DUF2934 domain-containing protein from Bradyrhizobium: minibinder mutations, round by round

The target is a DUF2934 domain-containing protein from Bradyrhizobium, possibly just one domain of it, and the binder is a 93-residue minibinder.

Target: MEDSQSHLRAKADKYRVFARWLSDRETAQRILTLTNELEQRASAMEKPSEEDIRKRAHELWEHAGKPENRDEEFWHLAEQELRNADKSSPLRTPDNL
Starting binder: SAKEYFSDEEDLKHFVKIILIIVENYVKKGYSPEEIVRIIERFLKELDVPDKISDKVIIFVKEVIKELKKNNLKFTEAEFKKYVKKFIAFLLQ

Structure prediction before any mutation:
């Protein structure tokens, strides 16, 4: 159940609506800063897709030398890795430079 | 209860921090307690905060306004962190 992620995103939207209503720019900006932190936390809670987990698990399995009967171990490692990657900054420049 | 409305303690912490920032800045700018309470009521309505939680928020906000007016209209960083913790504890009662 992803109610926590969608709940935090819905709250962030409401904080932004309230901040736009405020005439005091200083207060609004401080609210928006905290709201961005909340949104970043909600993004870190995002569940990776099964397709992405499978692809990464296959890559990890190949790197480990294709060990037999360890598919579940690589599934869990891939899931943990993809969850942690969501905490990475999105501000990195693209590799196509 | 507060646990039903807030998904975890960080959710609750962001909520109380935002309220304290609103109150502090508007007290510093010379708004009356009544004006500040109306602003907080608008905030609570926008966030769809349940009435039981909203009632507690208004009680705490009124006390914070009184303390700010006694104490030079601004919290130090240490005082702000103290009131965040007190606000959280009050809402979780």
């Amino acid at each position: 159940m992803e109610d926590s992620q969608s709940h935090l995103r819905a709250k962030a939207d409401k904080y932004r609506v309230f901040a736009r209503w405020l005439s005091d720019r200083e207060t609004a900006q401080r609210i928006l800063t905290l709201t961005n932190e909340l949104e970043q936390r909600a993004s870190a809670m995002e569940k990776p897709s099964e397709e992405d987990i499978r692809k990464r698990a296959h890559e990890l399995w190949e790197h480990a030398g294709k060990p037999e009967n360890r598919d579940e171990e690589f599934w869990h490692l891939a899931e943990q890795e993809l969850r942690n990657a969501d905490k990475s900054s999105p501000l990195r420049t693209p590799d196509n430079l | 209860s507060a646990k039903e409305y807030f998904s975890d303690e960080e959710d609750l912490k962001h909520f109380v921090k935002i309220i304290l920032i609103i109150v502090e800045n508007y007290v510093k700018k010379g708004y009356s307690p009544e004006e500040i309470v109306r602003i907080i009521e608008r905030f609570l309505k926008e966030l769809d905060v349940p009435d039981k939680i909203s009632d507690k928020v208004i009680i705490f906000v009124k006390e914070v306004i009184k303390e700010l007016k006694k104490n030079n209209l601004k919290f130090t960083e240490a005082e702000f962190k103290k009131y965040v913790k007190k606000f959280i504890a009050f809402l979780l009662q």

Everything below, structures and binding outcomes alike, came out of a structure prediction model; none of it was measured.

The first round combined F15W and E24Q, both on the binder's helix 1. F15 only grazed the target's Y15, and E24 sat lightly near the target's R30. The double mutant was set against the incumbent, and its predicted binding to the target was found to be inferior, so the starting design stayed. W15 did make fuller contact with the target's Y15, while Q24 stayed loosely placed by R30. Q24 no longer has a negative charge to offer that arginine, which may have cost something, but the two mutations weren't separated.

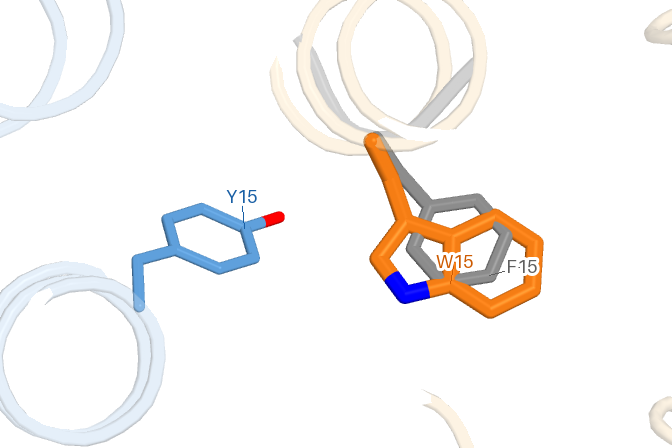
Close-up of F15W, with the old side chain in gray, the new one in orange and the target's Y15 in blue. Only one of the repeated predictions is pictured each time, with dashes for its possible hydrogen bonds; only those that persist from model to model count as bonds in the text.

Next came D8V, E10A, I22M and Y26K. In the incumbent, D8 (loop) formed a salt bridge with the target's R41, and E10 (helix 1) lay against the same arginine. I22 sat on the target's F18 and I31, and Y26 covered its L22, D24 and T27. D8V/E10A/I22M/Y26K, predicted call: far worse. The incumbent was kept. V8 moved onto the target's L8, A10 still touched R41, M22 kept only F18, and K26 had little beyond a light touch on L22. The whole binder shifted in the model. Losing two acids beside R41 probably hurt, though four mutations at once can't be ranked.

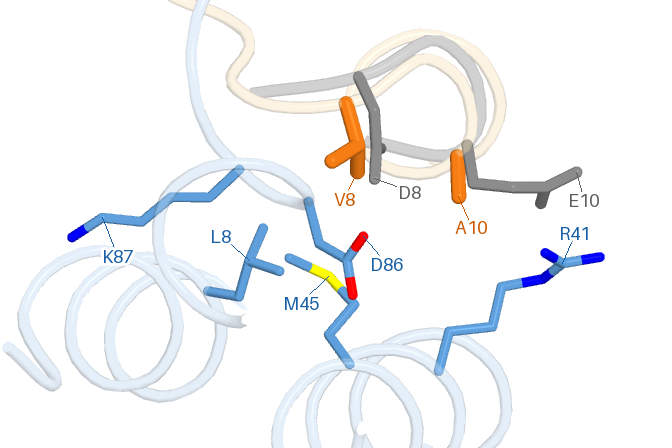
Close-up of D8V and E10A, with the old binder laid onto the new pose and the target's L8, R41, M45, D86 and K87 drawn.

The third round stayed on helix 1 with K13R, I21T, N25Q and K28R. K13 had no steady target contact, I21 leaned on the target's R30, N25 hydrogen-bonded to its T27 and R30, and K28 formed a salt bridge with its E26. In silico, the quadruple mutant's affinity improved over the incumbent, and all four mutations were carried forward. T21 still met R30, and Q25 still lay against T27 and R30. R28 gave up the salt bridge and ended near R30, a like charge. The polar T21 may suit the arginine better than isoleucine did, but the contacts don't really explain the gain.

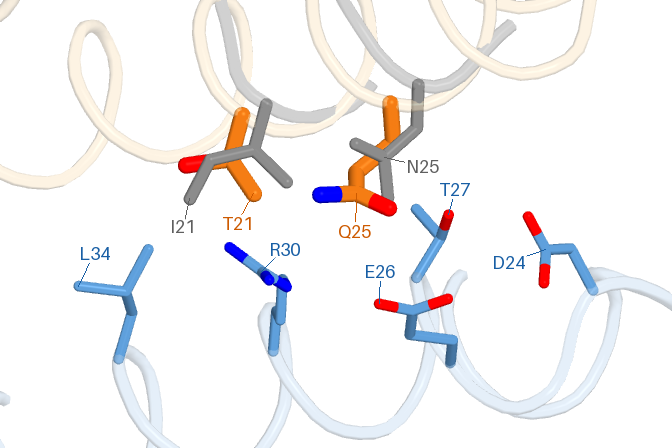
Close-up of N25Q and I21T, with the target's D24, E26, T27, R30 and L34 drawn.

Y5F and H14Y followed. Y5, in the loop before helix 1, rested on the target's K11; H14, on helix 1, touched its L38. The Y5F/H14Y variant was set against the incumbent, and its predicted binding was found to be superior. Both mutations were carried forward. F5 kept its place on K11 and added a hydrogen bond to it from the binder's backbone. Y14 spread over the target's L34, E37, L38 and R41, with hydrogen bonds to E37 and R41. A tyrosine offers both a broad aromatic face and a polar hydroxyl, which plausibly suits that mixed patch, although neither mutation was tested alone.

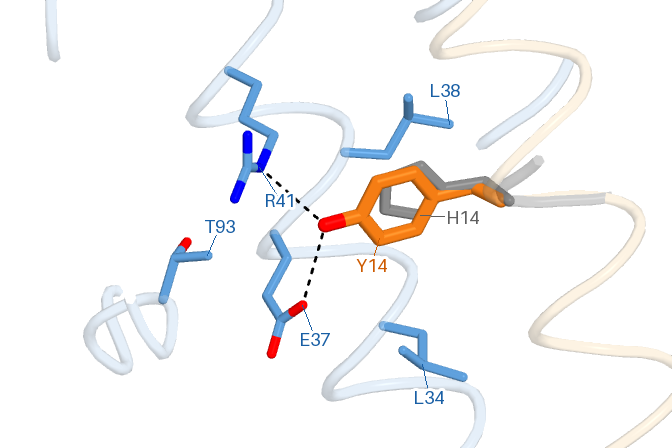
Close-up of H14Y, with the target's L34, E37, L38, R41 and T93 drawn.

The next set was F6L, D11E, K29F and L47V. F6 (loop) only brushed the target's K11. D11 (helix 1) paired with K11 and also touched L8. K29 (helix 1) formed salt bridges with the target's D24 and E26, and L47 (helix 2) covered its K11, K14 and Y15. F6L/D11E/K29F/L47V, predicted call: no real difference. The incumbent stayed. E11 kept the salt bridge, as expected from an acid of the same charge. F29 held onto D24 without any charge pairing, V47 shrank back to Y15, and L6 lost its touch. The salt bridge between the binder's D48 and the target's K14 also went, so the level result hides some losses.

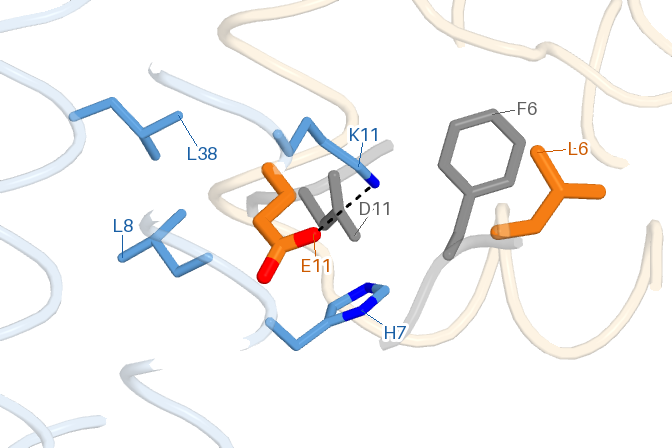
Close-up of D11E and F6L, with the target's H7, L8, K11 and L38 drawn.

Then R13E, F15Y, K17W and I39K went in together. R13 had no steady contact, F15 lightly met the target's Y15, K17 (helix 1) lay along its L34, and I39 (helix 2) skimmed its F18 and L22. In silico, this variant's affinity declined sharply relative to the incumbent, which was retained. The model gave no binding arrangement it trusted, so there are no new contacts to read. A charged lysine in place of I39, close to greasy F18 and L22, is one plausible problem, and the bulk of W17 is another.

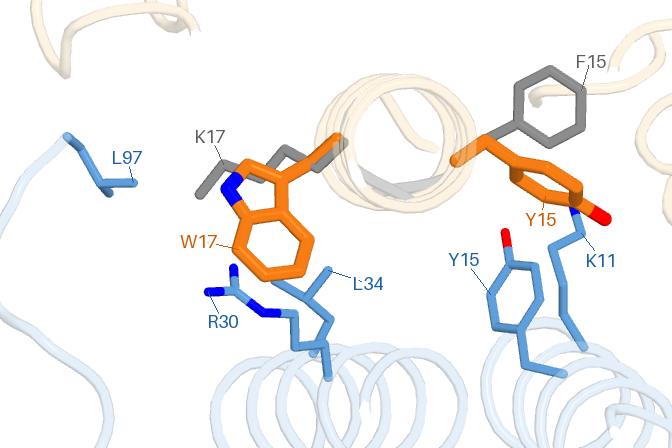
Close-up of K17W and F15Y, with the variant laid onto the earlier design's pose and the target's K11, Y15, R30, L34 and L97 drawn.

K17A and R42K made a smaller round. K17 lay along the target's L34, and R42, on helix 2, sat against its F18 and W21. The double mutant was set against the incumbent, and its predicted binding was found to be about indistinguishable, so nothing was carried forward. A17 kept only a faint touch on L34, while K42 held both F18 and W21. Lysine retains the positive charge and a long chain, which probably explains why the R42 contacts survived.

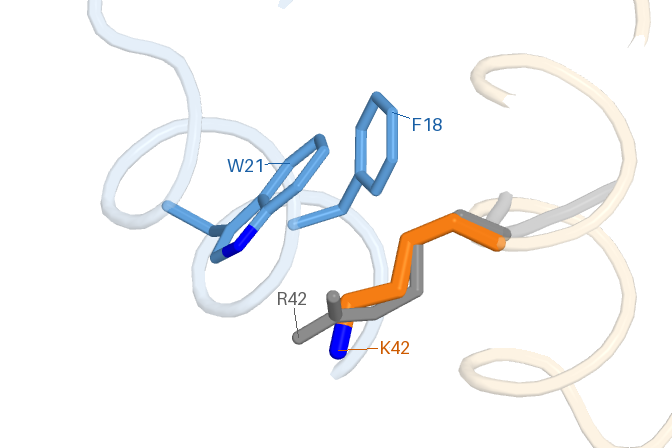
Close-up of R42K, with the target's F18 and W21 drawn.

I18E, T21W, Y26R and L47Q came next. I18, on helix 1, was buried against the target's Y15, I31 and L34. T21 touched its R30, Y26 its T27, and L47 its K11, K14 and Y15. I18E/T21W/Y26R/L47Q, predicted call: far worse. The incumbent held. No trustworthy pose came back. The likeliest reason is I18E, since a charged side chain is a poor match for a pocket lined by isoleucine and leucine, but the other three mutations can't be cleared.

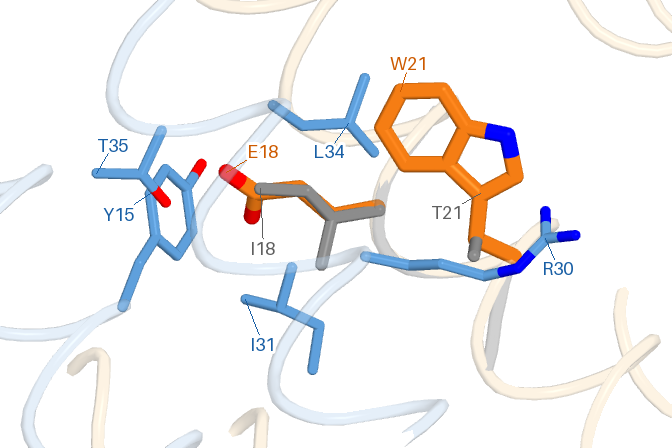
Close-up of I18E and T21W, with the variant laid onto the earlier design's pose and the target's Y15, R30, I31, L34 and T35 drawn.

The following variant carried F6V, I22V, L47N and E77I. F6 just reached the target's K11, I22 sat on its F18 and I31, L47 covered K11, K14 and Y15, and E77, on helix 4, had no steady contact. In silico, its affinity declined relative to the incumbent, which stayed in place. V22 still met F18 and I31, but N47 kept only Y15, and the binder's R42 and E46 came away from the target's F18 and V17. Trading greasy L47 for polar asparagine, or trimming I22, could be behind it.

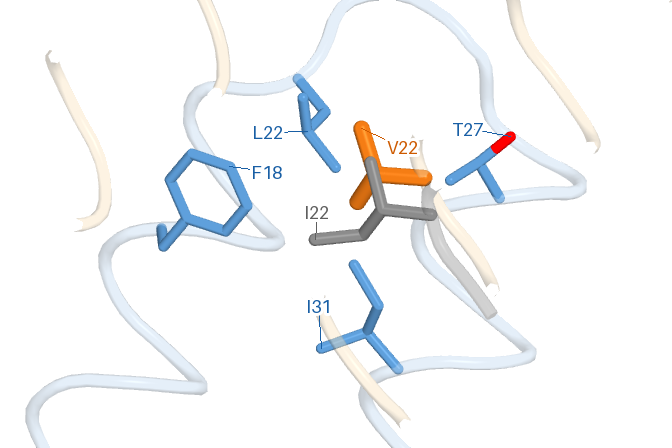
Close-up of I22V, with the target's F18, L22, T27 and I31 drawn.

S7L and D11E were paired next. S7, in the first loop, touched the target's H7, while D11 bridged to K11 and rested on L8. The pair was set against the incumbent, and its predicted binding was found to be much the same, so the incumbent didn't change. L7 turned to the target's S4 and L8. E11 kept its salt bridge with K11 and added a hydrogen bond to H7. The preserved acid probably accounts for the stability at position 11.

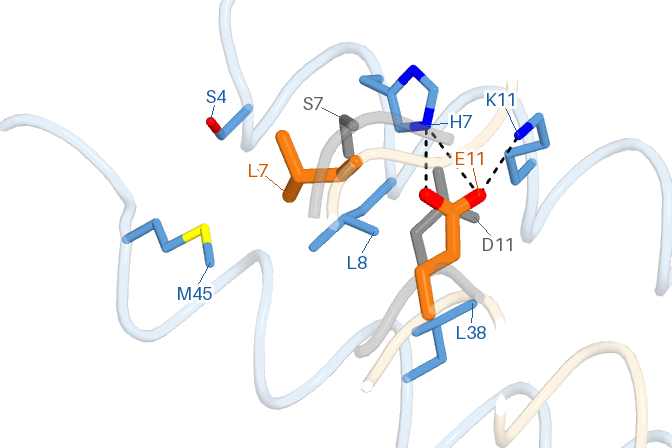
Close-up of D11E and S7L, with the target's S4, H7, L8, K11, L38 and M45 drawn.

I18Y, I22A, I39T and F43N all hit greasy positions. I18 met the target's Y15, I31 and L34; I22 met F18 and I31; I39 brushed F18 and L22; and F43, on helix 2, lay on Y15 and F18. I18Y/I22A/I39T/F43N, predicted call: far worse. The incumbent remained. The pose could not be trusted, so any contact-level story is missing. Removing this much hydrophobic surface at once is the plain suspect.

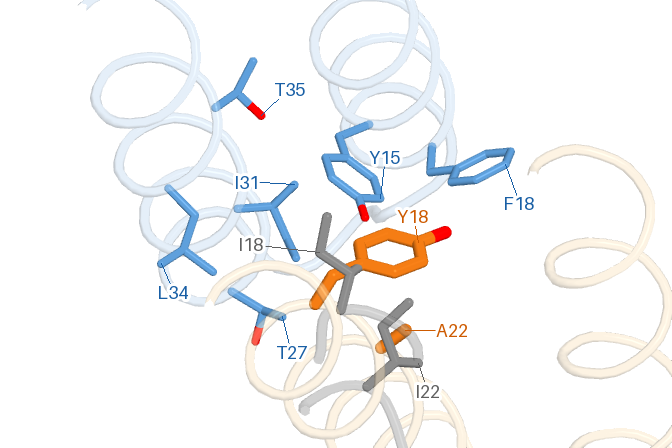
Close-up of I18Y and I22A, with the target's Y15, F18, T27, I31, L34 and T35 drawn.

K17A returned, this time with K81E. K17 again lay on the target's L34, and K81, on helix 4, had no steady contact. In silico, the variant's affinity was roughly on par with the incumbent, which was kept. A17 barely reached L34, and E81 still touched nothing steadily. Position 81 appears too remote for its charge to matter much, and K17's contact looks dispensable.

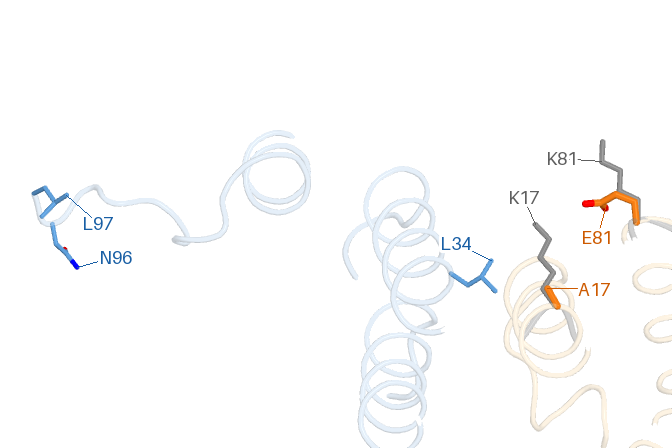
Close-up of K17A and K81E, with the target's L34, N96 and L97 drawn.

F5E, Y14T, E46M and L47N came next. F5 held the target's K11, Y14 covered L34, E37, L38 and R41, E46 (helix 2) touched V17 and F18, and L47 met K11, K14 and Y15. The variant was set against the incumbent, and its predicted binding was found to be nearly indistinguishable. No mutation was kept. T14 retreated to L38, losing both hydrogen bonds. E5 made backbone hydrogen bonds to H7 and K11, M46 added W21, and N47 kept K14 and Y15. The greasier M46 may have offset the loss at 14, so Y14's own value stays unsettled.

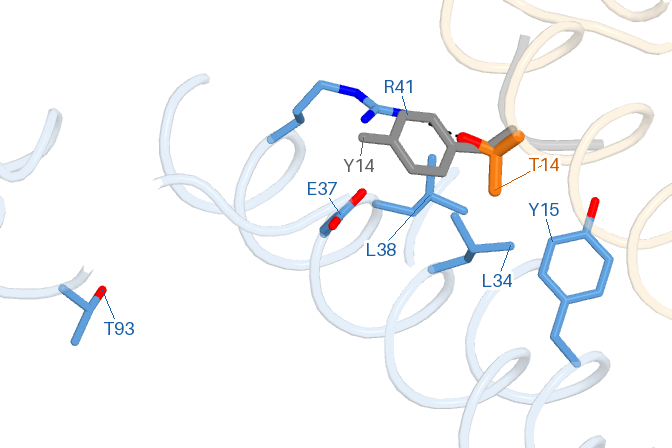
Close-up of Y14T, with the target's Y15, L34, E37, L38, R41 and T93 drawn.

F5I, D11S, F15M and F43S were then combined. F5 sat on the target's K11, D11 bridged to K11 and touched L8, F15 grazed Y15, and F43 covered Y15 and F18. F5I/D11S/F15M/F43S, predicted call: far worse. The incumbent stood. I5 merely skimmed H7, S11 touched K11 without a charge to pair, M15 was as marginal as F15, and S43 kept only F18. The lost acid and the lost aromatic ring at 43 are both reasonable culprits.

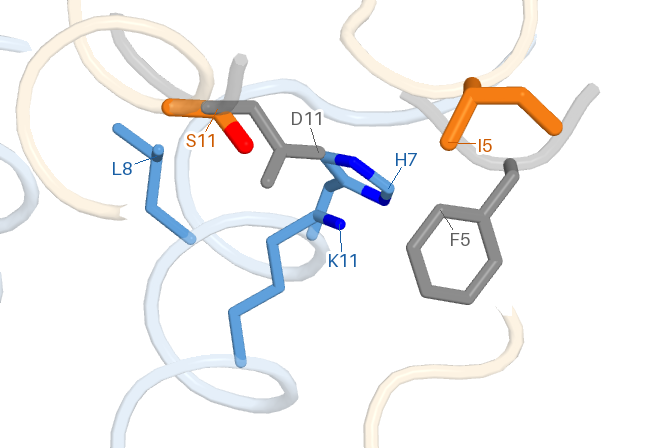
Close-up of D11S and F5I, with the target's H7, L8 and K11 drawn.

E10R, K17R, I22M and L47F followed. E10 lightly touched the target's L38 and R41, K17 lay on L34, I22 on F18 and I31, and L47 on K11, K14 and Y15. In silico, this variant's affinity declined relative to the incumbent, which was retained. Yet R17 gained a salt bridge with the target's E37, F47 added F18, and M22 kept both its partners. Against that, F5 and D11 drew away from K11. R10 also placed a positive charge near R41, a likely source of repulsion.

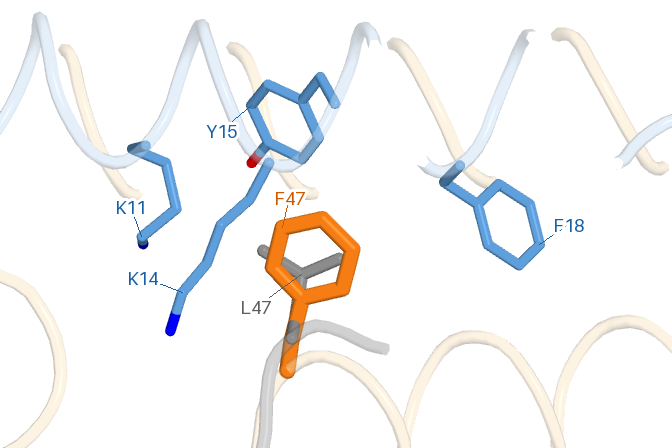
Close-up of L47F, with the target's K11, K14, Y15 and F18 drawn.

E46I and L47M changed two neighbors on helix 2. E46 touched the target's V17 and F18, and L47 its K11, K14 and Y15. The double mutant was set against the incumbent, and its predicted binding was found to be about equal, so the incumbent carried on. I46 and M47 reached exactly the same target residues as before. Both are hydrophobic and of similar reach, which fits the flat result.

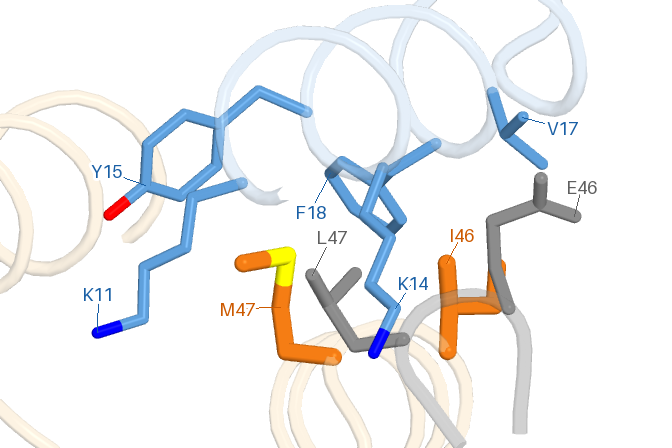
Close-up of L47M and E46I, with the target's K11, K14, Y15, V17 and F18 drawn.

K17L and Y26M made up the next round. K17 lay on the target's L34 and Y26 on its T27. K17L/Y26M, predicted call: no clear difference. The incumbent was left as it was. L17 held L34, and M26 touched both D24 and T27, while Q25 lost its hydrogen bond to R30. Uncharged, flexible methionine seems an acceptable stand-in for tyrosine here.

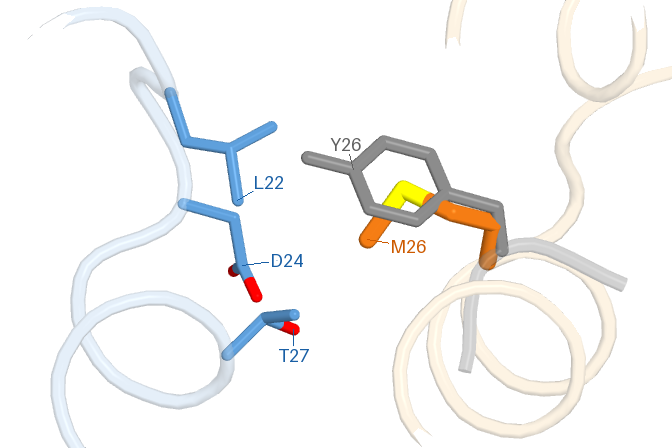
Close-up of Y26M, with the target's L22, D24 and T27 drawn.

That was the last round, so the overall best is the incumbent from the Y5F/H14Y round. It carries Y5F, K13R, H14Y, I21T, N25Q and K28R, and is predicted to bind better than the starting design.

Final binder: SAKEFFSDEEDLRYFVKIILTIVEQYVRKGYSPEEIVRIIERFLKELDVPDKISDKVIIFVKEVIKELKKNNLKFTEAEFKKYVKKFIAFLLQ

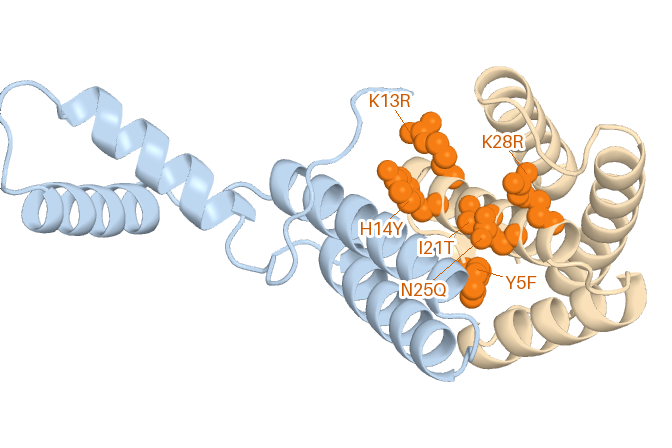
The whole final complex, with the target in pale blue, the binder in pale orange and the side chains that differ from the start shown as orange spheres.

What do the predictions favor against this target? First, a greasy core: I18 and I22 on helix 1 and F43 on helix 2, facing the target's Y15, F18, I31 and L34. Keep these hydrophobic, and F43 aromatic. Every variant that changed one of them fell behind, though always alongside other mutations. I39 and F15 deserve similar caution on the same mixed evidence.

Second, matched charge at the edges. An acid at 11 suits the target's K11: glutamate held up twice, while serine appeared in a far worse set. Acids at 8 and 10 suit R41, so avoid neutral or positive replacements there, with the caveat that neither position was isolated. K29 pairs with D24 and E26, yet phenylalanine there came out level in a mixed set. At 26, tyrosine or methionine looks safer than lysine or arginine.

Third, some positions are forgiving. Position 17 took alanine or leucine, 42 took lysine, and 46 took isoleucine or methionine. Position 47 accepted valine or methionine, while its polar swaps gave mixed results. Y14 makes rich contacts and arrived with a gain, but threonine later came out level in company, so treat it as favored rather than essential.